# Substitutions in a nanobody against a VbhA domain protein

The target was the antitoxin VbhA domain-containing protein from Corynebacterium.

Target sequence: MYTRENAPLTPEQRKHLDNVLANSRIEGYEITDQMIDDAIRIILGEKTSDEIRDEILQRYGVTPETTPDT

Starting nanobody (VHH), numbered sequentially along the chain: QVQLVESGGGLVQPGGSLRLSCAASGFTFSNYDMNWVRQPPGKGLEWVSAISSSGKYIYYADSVEGRFTIIRDNDKKMVYLQMTSLKTEDTAVYYCARVLFFFFLGPSHGLDPEGQGTQVTVSS

The two are predicted to dock like this:
């Protein structure tokens, strides 16, 4: 599992992650270790957001044919 | 160097149509969800629409559903917003934005524009 500290990010990629984390925390969102790992894997090209979304939807019992509210 | 460049805005009458474009560069575009967000005059940012990395999942704010269509082209690294039946309350600067954490943080996540935006003005 990647952490903010151990991830093999370029300086630009690290700045992107740090900005997203800072904005999310200012807005009062709780950010879990799994969310940080998922975000890092998107940045590194190891996962797509669709792969992560499909994992989350399956965990909560929501299928792609069920349109979640936005 | 990451860039998001919005274009296609303009002045239209109520009931009119516009197509906004967003050109992306400097990141792995096809891995990210993309948002359209807007800032009405004198107001904060408002989420408009999202499209998932493959285009499999598409979402709209209630205020634009049925009137706006989000489209992406991963080969050209482009996102579009086709707007129809425009209303005066659609007047805003429109931005595209990369999305991390969309499902973890809800629709307000991704309100972090990176480009200069494109002005849409709907006025009679």
């Amino acid at each position: 599992m990647y952490t903010r500290e151990n991830a093999p990010l370029t300086p630009e990629q690290r700045k992107h992650l740090d900005n997203v984390l800072a904005n999310s925390r200012i807005e009062g969102y709780e950010i879990t270790d799994q969310m940080i790992d998922d975000a890092i894997r998107i940045i590194l090209g190891e996962k797509t957001s669709d792969e992560i979304r499909d994992e989350i939807l399956q965990r909560y019992g929501v299928t792609p044919e069920t349109t979640p509210d936005t | 160097q990451v860039q998001l460049v919005e274009s296609g805005g303009g002045l239209v009458q109520p009931g009119g149509s516009l197509r906004l474009s967003c050109a992306a560069s400097g990141f792995t575009f096809s891995n990210y969800d993309m948002n359209w967000v807007r800032q009405p005059p004198g107001k904060g940012l408002e989420w408009v629409s999202a499209i998932s990395s493959s285009g499999k999942y598409i979402y709209y704010a209630d205020s634009v559903e049925g009137r706006f269509t989000i489209i992406r082209d991963n080969d050209k690294k482009m996102v579009y917003l086709q707007m129809t039946s425009l209303k005066t309350e659609d007047t805003a600067v429109y931005y595209c934005a990369r999305v991390l954490f969309f499902f973890f943080l809800g629709p307000s996540h991704g309100l972090d524009p990176e480009g200069q935006g494109t002005q849409v003005t709907v006025s009679s």

Every structure and binding effect described here was predicted by computation rather than measured.

## 1. N31S

Binder N31 lay against target T48 and shared a backbone hydrogen bond with S49. Following N31S, the target was predicted to be bound far better than by the starting design, and the substitution was kept. Serine preserved both contacts and also touched target I42, whose backbone gained hydrogen bonds from binder S31 and T28. The smaller side chain probably helped the loop settle against I42.

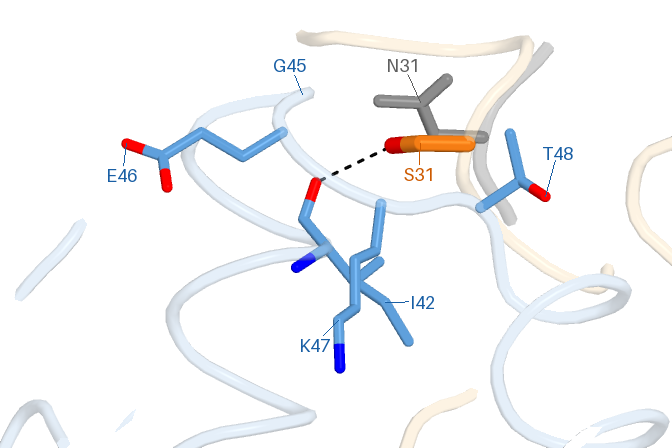
N31S (old side chain gray, new orange) beside target I42, G45 and T48 (blue). Here and below, any dashes link polar atoms that lie close in one sampled model; the text follows the consensus of the predictions, so the two can differ.

## 2. Y57D and F103V

Binder Y57 touched target D50, R53 and L57 and hydrogen-bonded to D54, while binder F103 touched target R53 and I56. With Y57D and F103V, the binder was expected to bind about as tightly as the best design so far, and neither was kept. D57 formed a salt bridge with target R53 near the like-charged D50, and V103 retained only R53. The new attraction may have offset repulsion and lost packing.

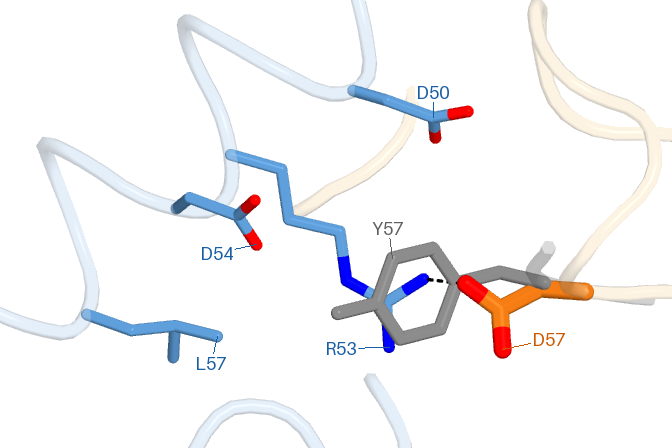
Y57D with target D50, R53, D54 and L57.

## 3. S31A and Y32D

Binder S31 contacted target I42, T48 and S49, while binder Y32 hydrogen-bonded to target H16 and rested against H16, I42 and I43. The predicted effect of S31A with Y32D was much weaker binding. A31 kept only the backbone bond to target S49, and D32 made only glancing contacts. Loosening around target I42 and I43 probably mattered, although the substitutions' effects could not be separated.

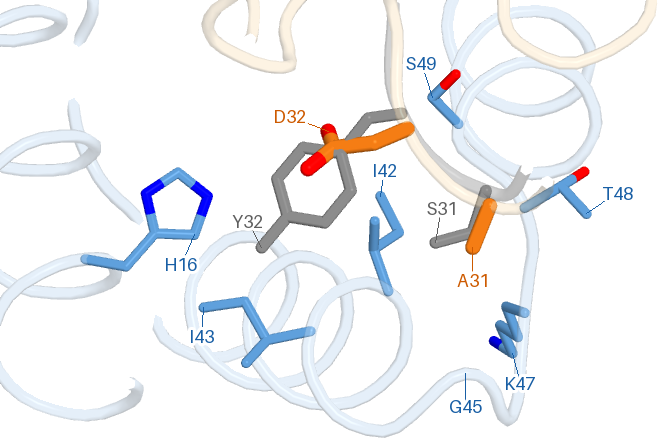
S31A and Y32D with target H16, I42, I43 and S49.

## 4. F101L and L105F

Binder F101 packed against target V20, M35 and A39, and binder L105 against target Y29. Following F101L and L105F, the target was predicted to be bound better, and both were carried forward. L101 now met target S49 and R53, while F105 took over V20 and M35 and hydrogen-bonded through its backbone to S24. Binder P107 and S108 gained contacts with target E27. Moving the aromatic ring apparently rearranged the loop while keeping the hydrophobic patch covered.

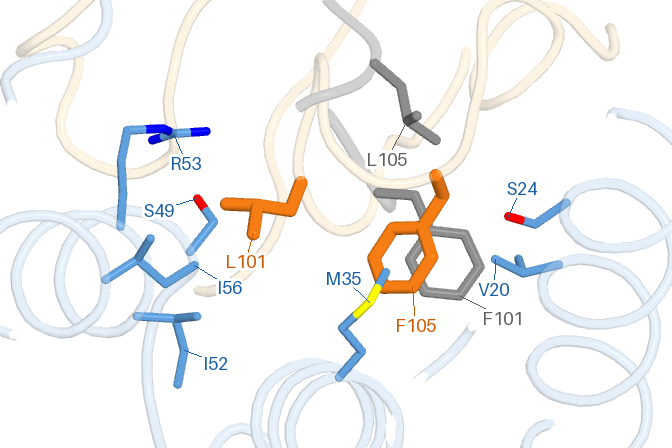
F101L and L105F with target V20, M35, S49 and R53, the old binder overlaid on the new pose.

## 5. S53T and F104Y

Binder S53 hydrogen-bonded to target S49 and D50, and binder F104 touched target I56. With S53T and F104Y, the binder was expected to bind far less tightly. T53 touched target T48 and S49 but kept only a side-chain hydrogen bond to D50, while Y104 added contact with target M35 and a bond to D38. Disruption of the serine's network may have outweighed these gains, though neither substitution was tested alone.

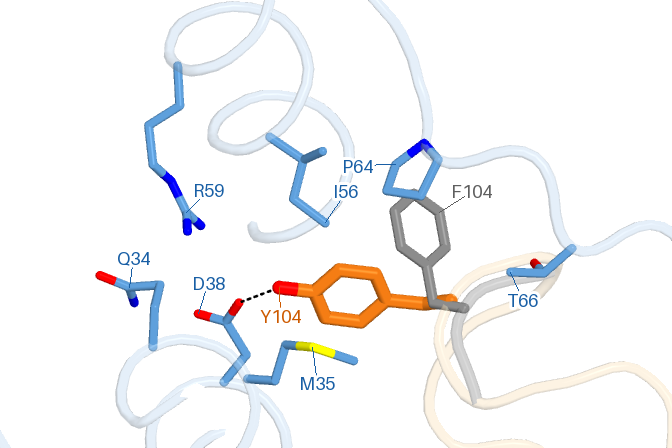
F104Y with target M35, D38 and I56.

## 6. S31D

Binder S31 touched target I42 and bonded to the backbones of I42 and S49. The computed effect of S31D was much weaker binding. Aspartate contacted target G45, T48 and S49 but left I42, and binder T28 lost its hydrogen bonds. A carboxylate cannot donate a hydrogen bond to a backbone carbonyl, which plausibly disfavored it beside I42.

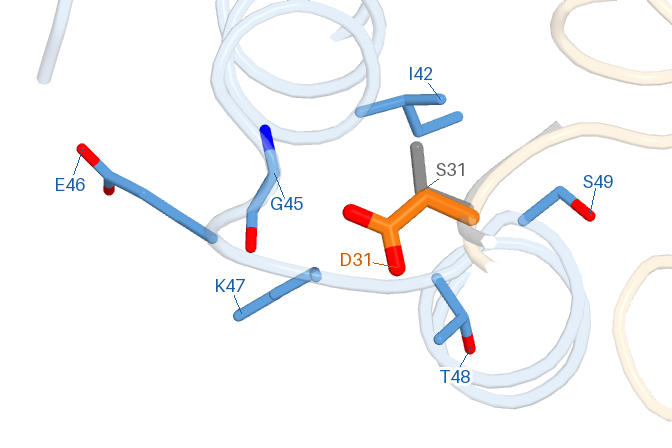
S31D with target I42, G45, T48 and S49.

## 7. D33W and S108Y

Binder D33 hydrogen-bonded to target S49 and formed a salt bridge with R53 near D50, while binder S108 bonded to target E27. Following D33W and S108Y, the target was predicted to be bound far worse. The pose shifted, with W33 lying against target S49 and R53 and bonding to D50, and Y108 finding no stable partner. Added bulk and the lost salt bridge could both have contributed.

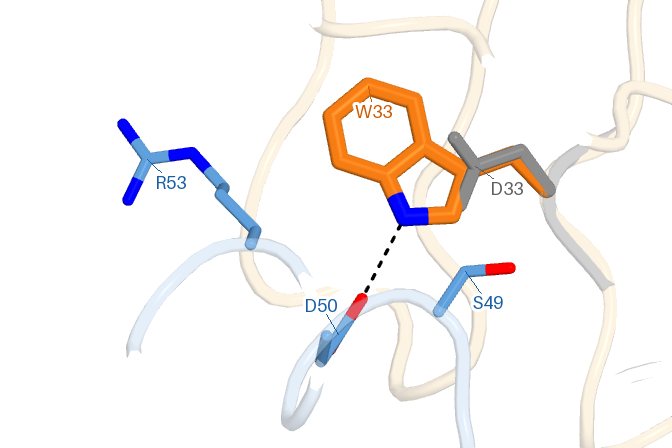
D33W with target S49, D50 and R53.

## 8. S30D and S31N

Binder S30 grazed target T48, and binder S31 engaged target I42 and S49. With S30D and S31N, the binder was expected to bind about as tightly, so the best design so far stood. D30 remained peripheral, while N31 contacted target I42, G45, K47, T48 and S49. Unlike in the starting design, asparagine reached I42, which may explain why it was tolerated here.

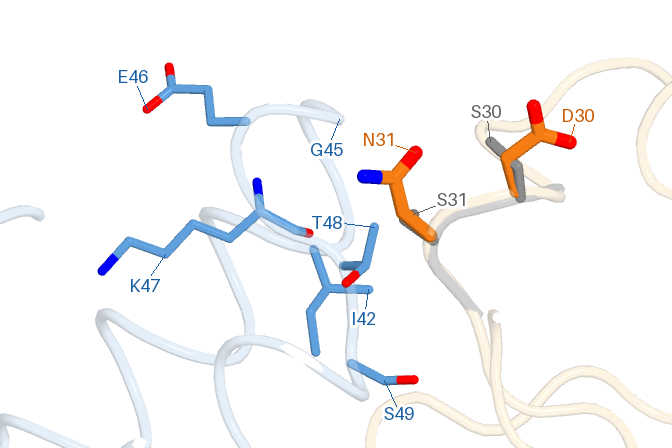
S30D and S31N with target I42, K47, T48 and S49.

## 9. F105Q and S108A

Binder F105 contacted target V20, M35 and S24, and binder S108 bonded to target E27. The modelled effect of F105Q with S108A was weaker binding. In a shifted pose, Q105 only brushed target Y29 and A108 made no lasting contact. Losing the aromatic packing, the E27 bonds or both was the likely cause.

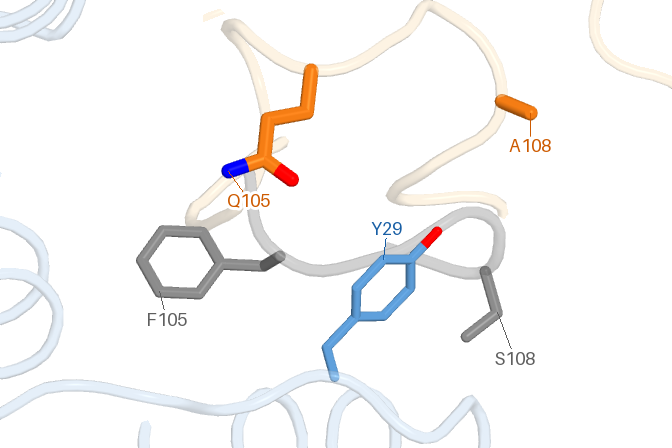
F105Q and S108A with target Y29, the old binder overlaid on the new pose.

## 10. T28V

Binder T28 hydrogen-bonded to the backbones of target I42 and I43 and touched G45. Following T28V, the target was predicted to be bound about as well, and threonine was retained. The similarly shaped valine kept only the G45 contact, suggesting that these hydrogen bonds contributed little.

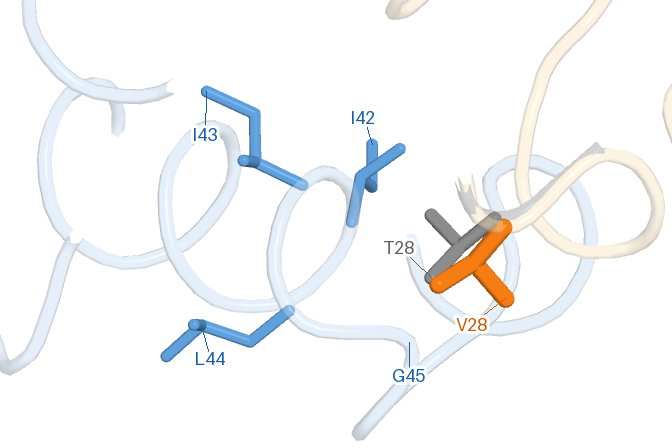
T28V with target I42, I43 and G45.

## 11. S53R

Binder S53 used both backbone and side chain to hydrogen-bond with target S49 and D50. With S53R, the binder was expected to bind far less tightly. No reliable pose emerged, so contacts could not explain the result, although arginine may have been too large for the site.

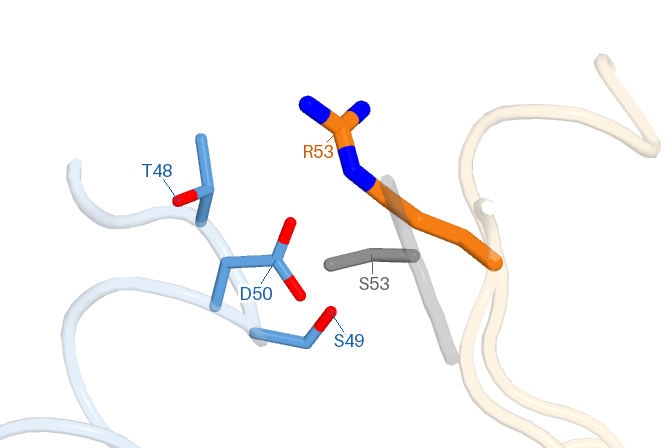
S53R with target T48, S49 and D50.

## 12. S53M and F102E

Binder S53 bonded to target S49 and D50, while binder F102 only skimmed target R53. The predicted effect of S53M with F102E was much weaker binding. The complex could not be modelled confidently. Loss of the small hydroxyl side chain was a plausible cause, but the added charge could not be excluded.

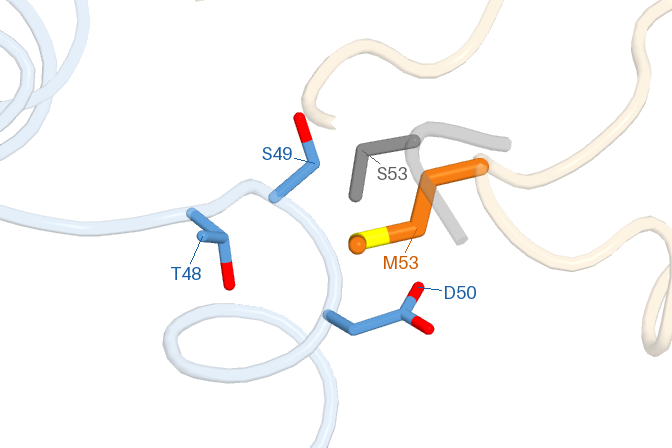
S53M with target T48, S49 and D50.

## 13. F105P

Binder F105 covered target V20 and M35 and made a backbone bond to S24. Following F105P, the target was predicted to be bound worse. The pose moved, leaving proline in marginal contact with target R53, and binder L101 and F104 lost their packing. Proline lacks both an aromatic ring and a backbone amide hydrogen, and probably reshaped the loop.

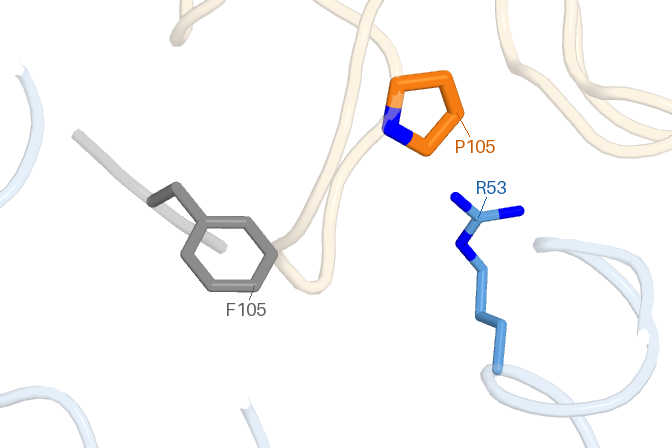
F105P with target R53, the old binder overlaid on the new pose.

## 14. S31D and L101D

Binder S31 engaged target I42 and S49, and binder L101 lay against target S49 and R53. With S31D and L101D, the binder was expected to bind far less tightly. Its placement was too uncertain to assign contacts. S31D alone had already caused a large predicted loss, so the role of L101D remained unclear.

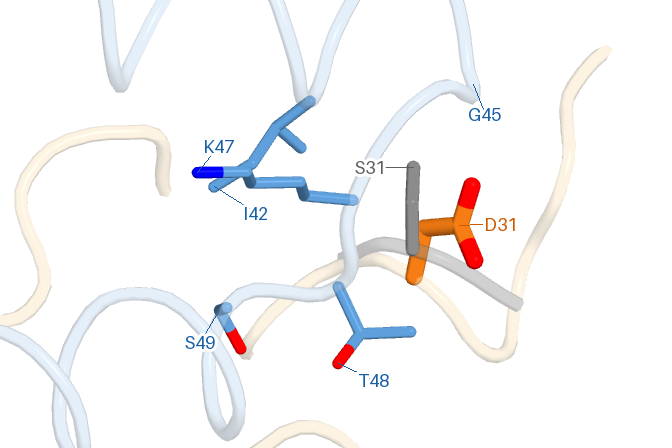
S31D with target I42, T48 and S49.

## 15. Y32L

Binder Y32 hydrogen-bonded to target H16 and packed against H16, I42 and I43. The computed effect of Y32L was weaker binding. Leucine scarcely reached target I42 and S49, and binder T28 and L100 lost their hold on I42. Tyrosine's reach and hydroxyl apparently bridged this surface better.

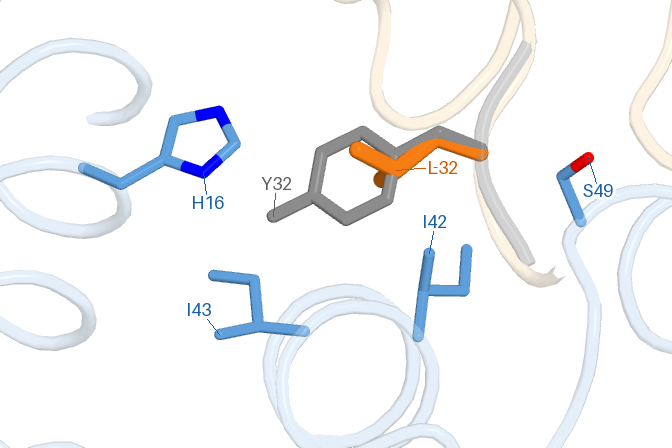
Y32L with target H16, I42, I43 and S49.

## 16. P107S and S108H

Binder P107 touched target E27 and Y29, and binder S108 hydrogen-bonded to E27. Following P107S and S108H, the target was predicted to be bound about as well, and neither was adopted. Both new residues bonded to E27 through their backbones, and S107 also through its side chain, probably replacing what was lost.

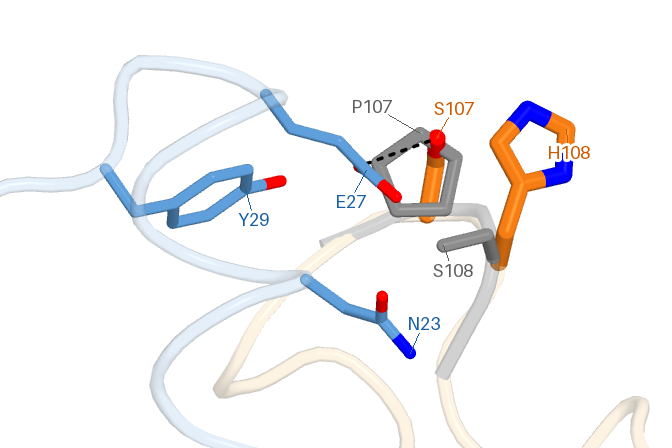
P107S and S108H with target N23, E27 and Y29.

## 17. F105V

Binder F105 rested on target V20 and M35 and bonded to S24. With F105V, the binder was expected to bind less tightly. Valine met target Y29 instead, in a shifted pose that separated binder V2 and R98 from target E12. Although hydrophobic, valine was probably too short to cover the patch.

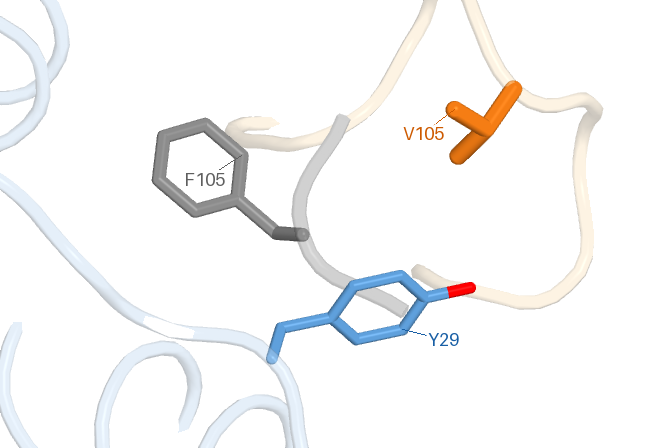
F105V with target Y29, the old binder overlaid on the new pose.

## Final design and target preferences

The best design overall carried N31S, F101L and L105F. It was predicted to bind far better than the starting design, with a confidently modelled interface.

Final sequence: QVQLVESGGGLVQPGGSLRLSCAASGFTFSSYDMNWVRQPPGKGLEWVSAISSSGKYIYYADSVEGRFTIIRDNDKKMVYLQMTSLKTEDTAVYYCARVLLFFFFGPSHGLDPEGQGTQVTVSS

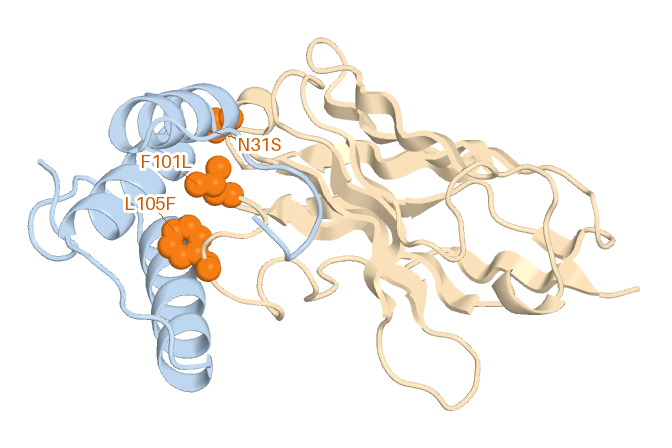
The final complex, with the target pale blue, the binder pale orange and the substituted side chains as orange spheres.

The predictions favored a binder combining close polar contacts with well-placed aromatic rings. Binder position 31 suited a small, neutral hydrogen-bond donor able to reach target I42. Serine was preferred at binder position 53, within a network linking binder residues 52 to 54 to target S49 and D50. Binder D33 paired with target R53 nearby, although its contribution was never isolated. Tyrosine at binder position 32 spanned target H16, I42 and I43, and phenylalanine at 105, introduced with leucine at 101, covered target V20 and M35.

Binder position 28 and the pairs 57/103 and 107/108 tolerated the substitutions tried. The predictions disfavored aspartate at 31, non-aromatic residues at 32 or 105 in the rearranged interface, the bulky D33W and S108Y pair, and every design with a side chain larger than serine at 53.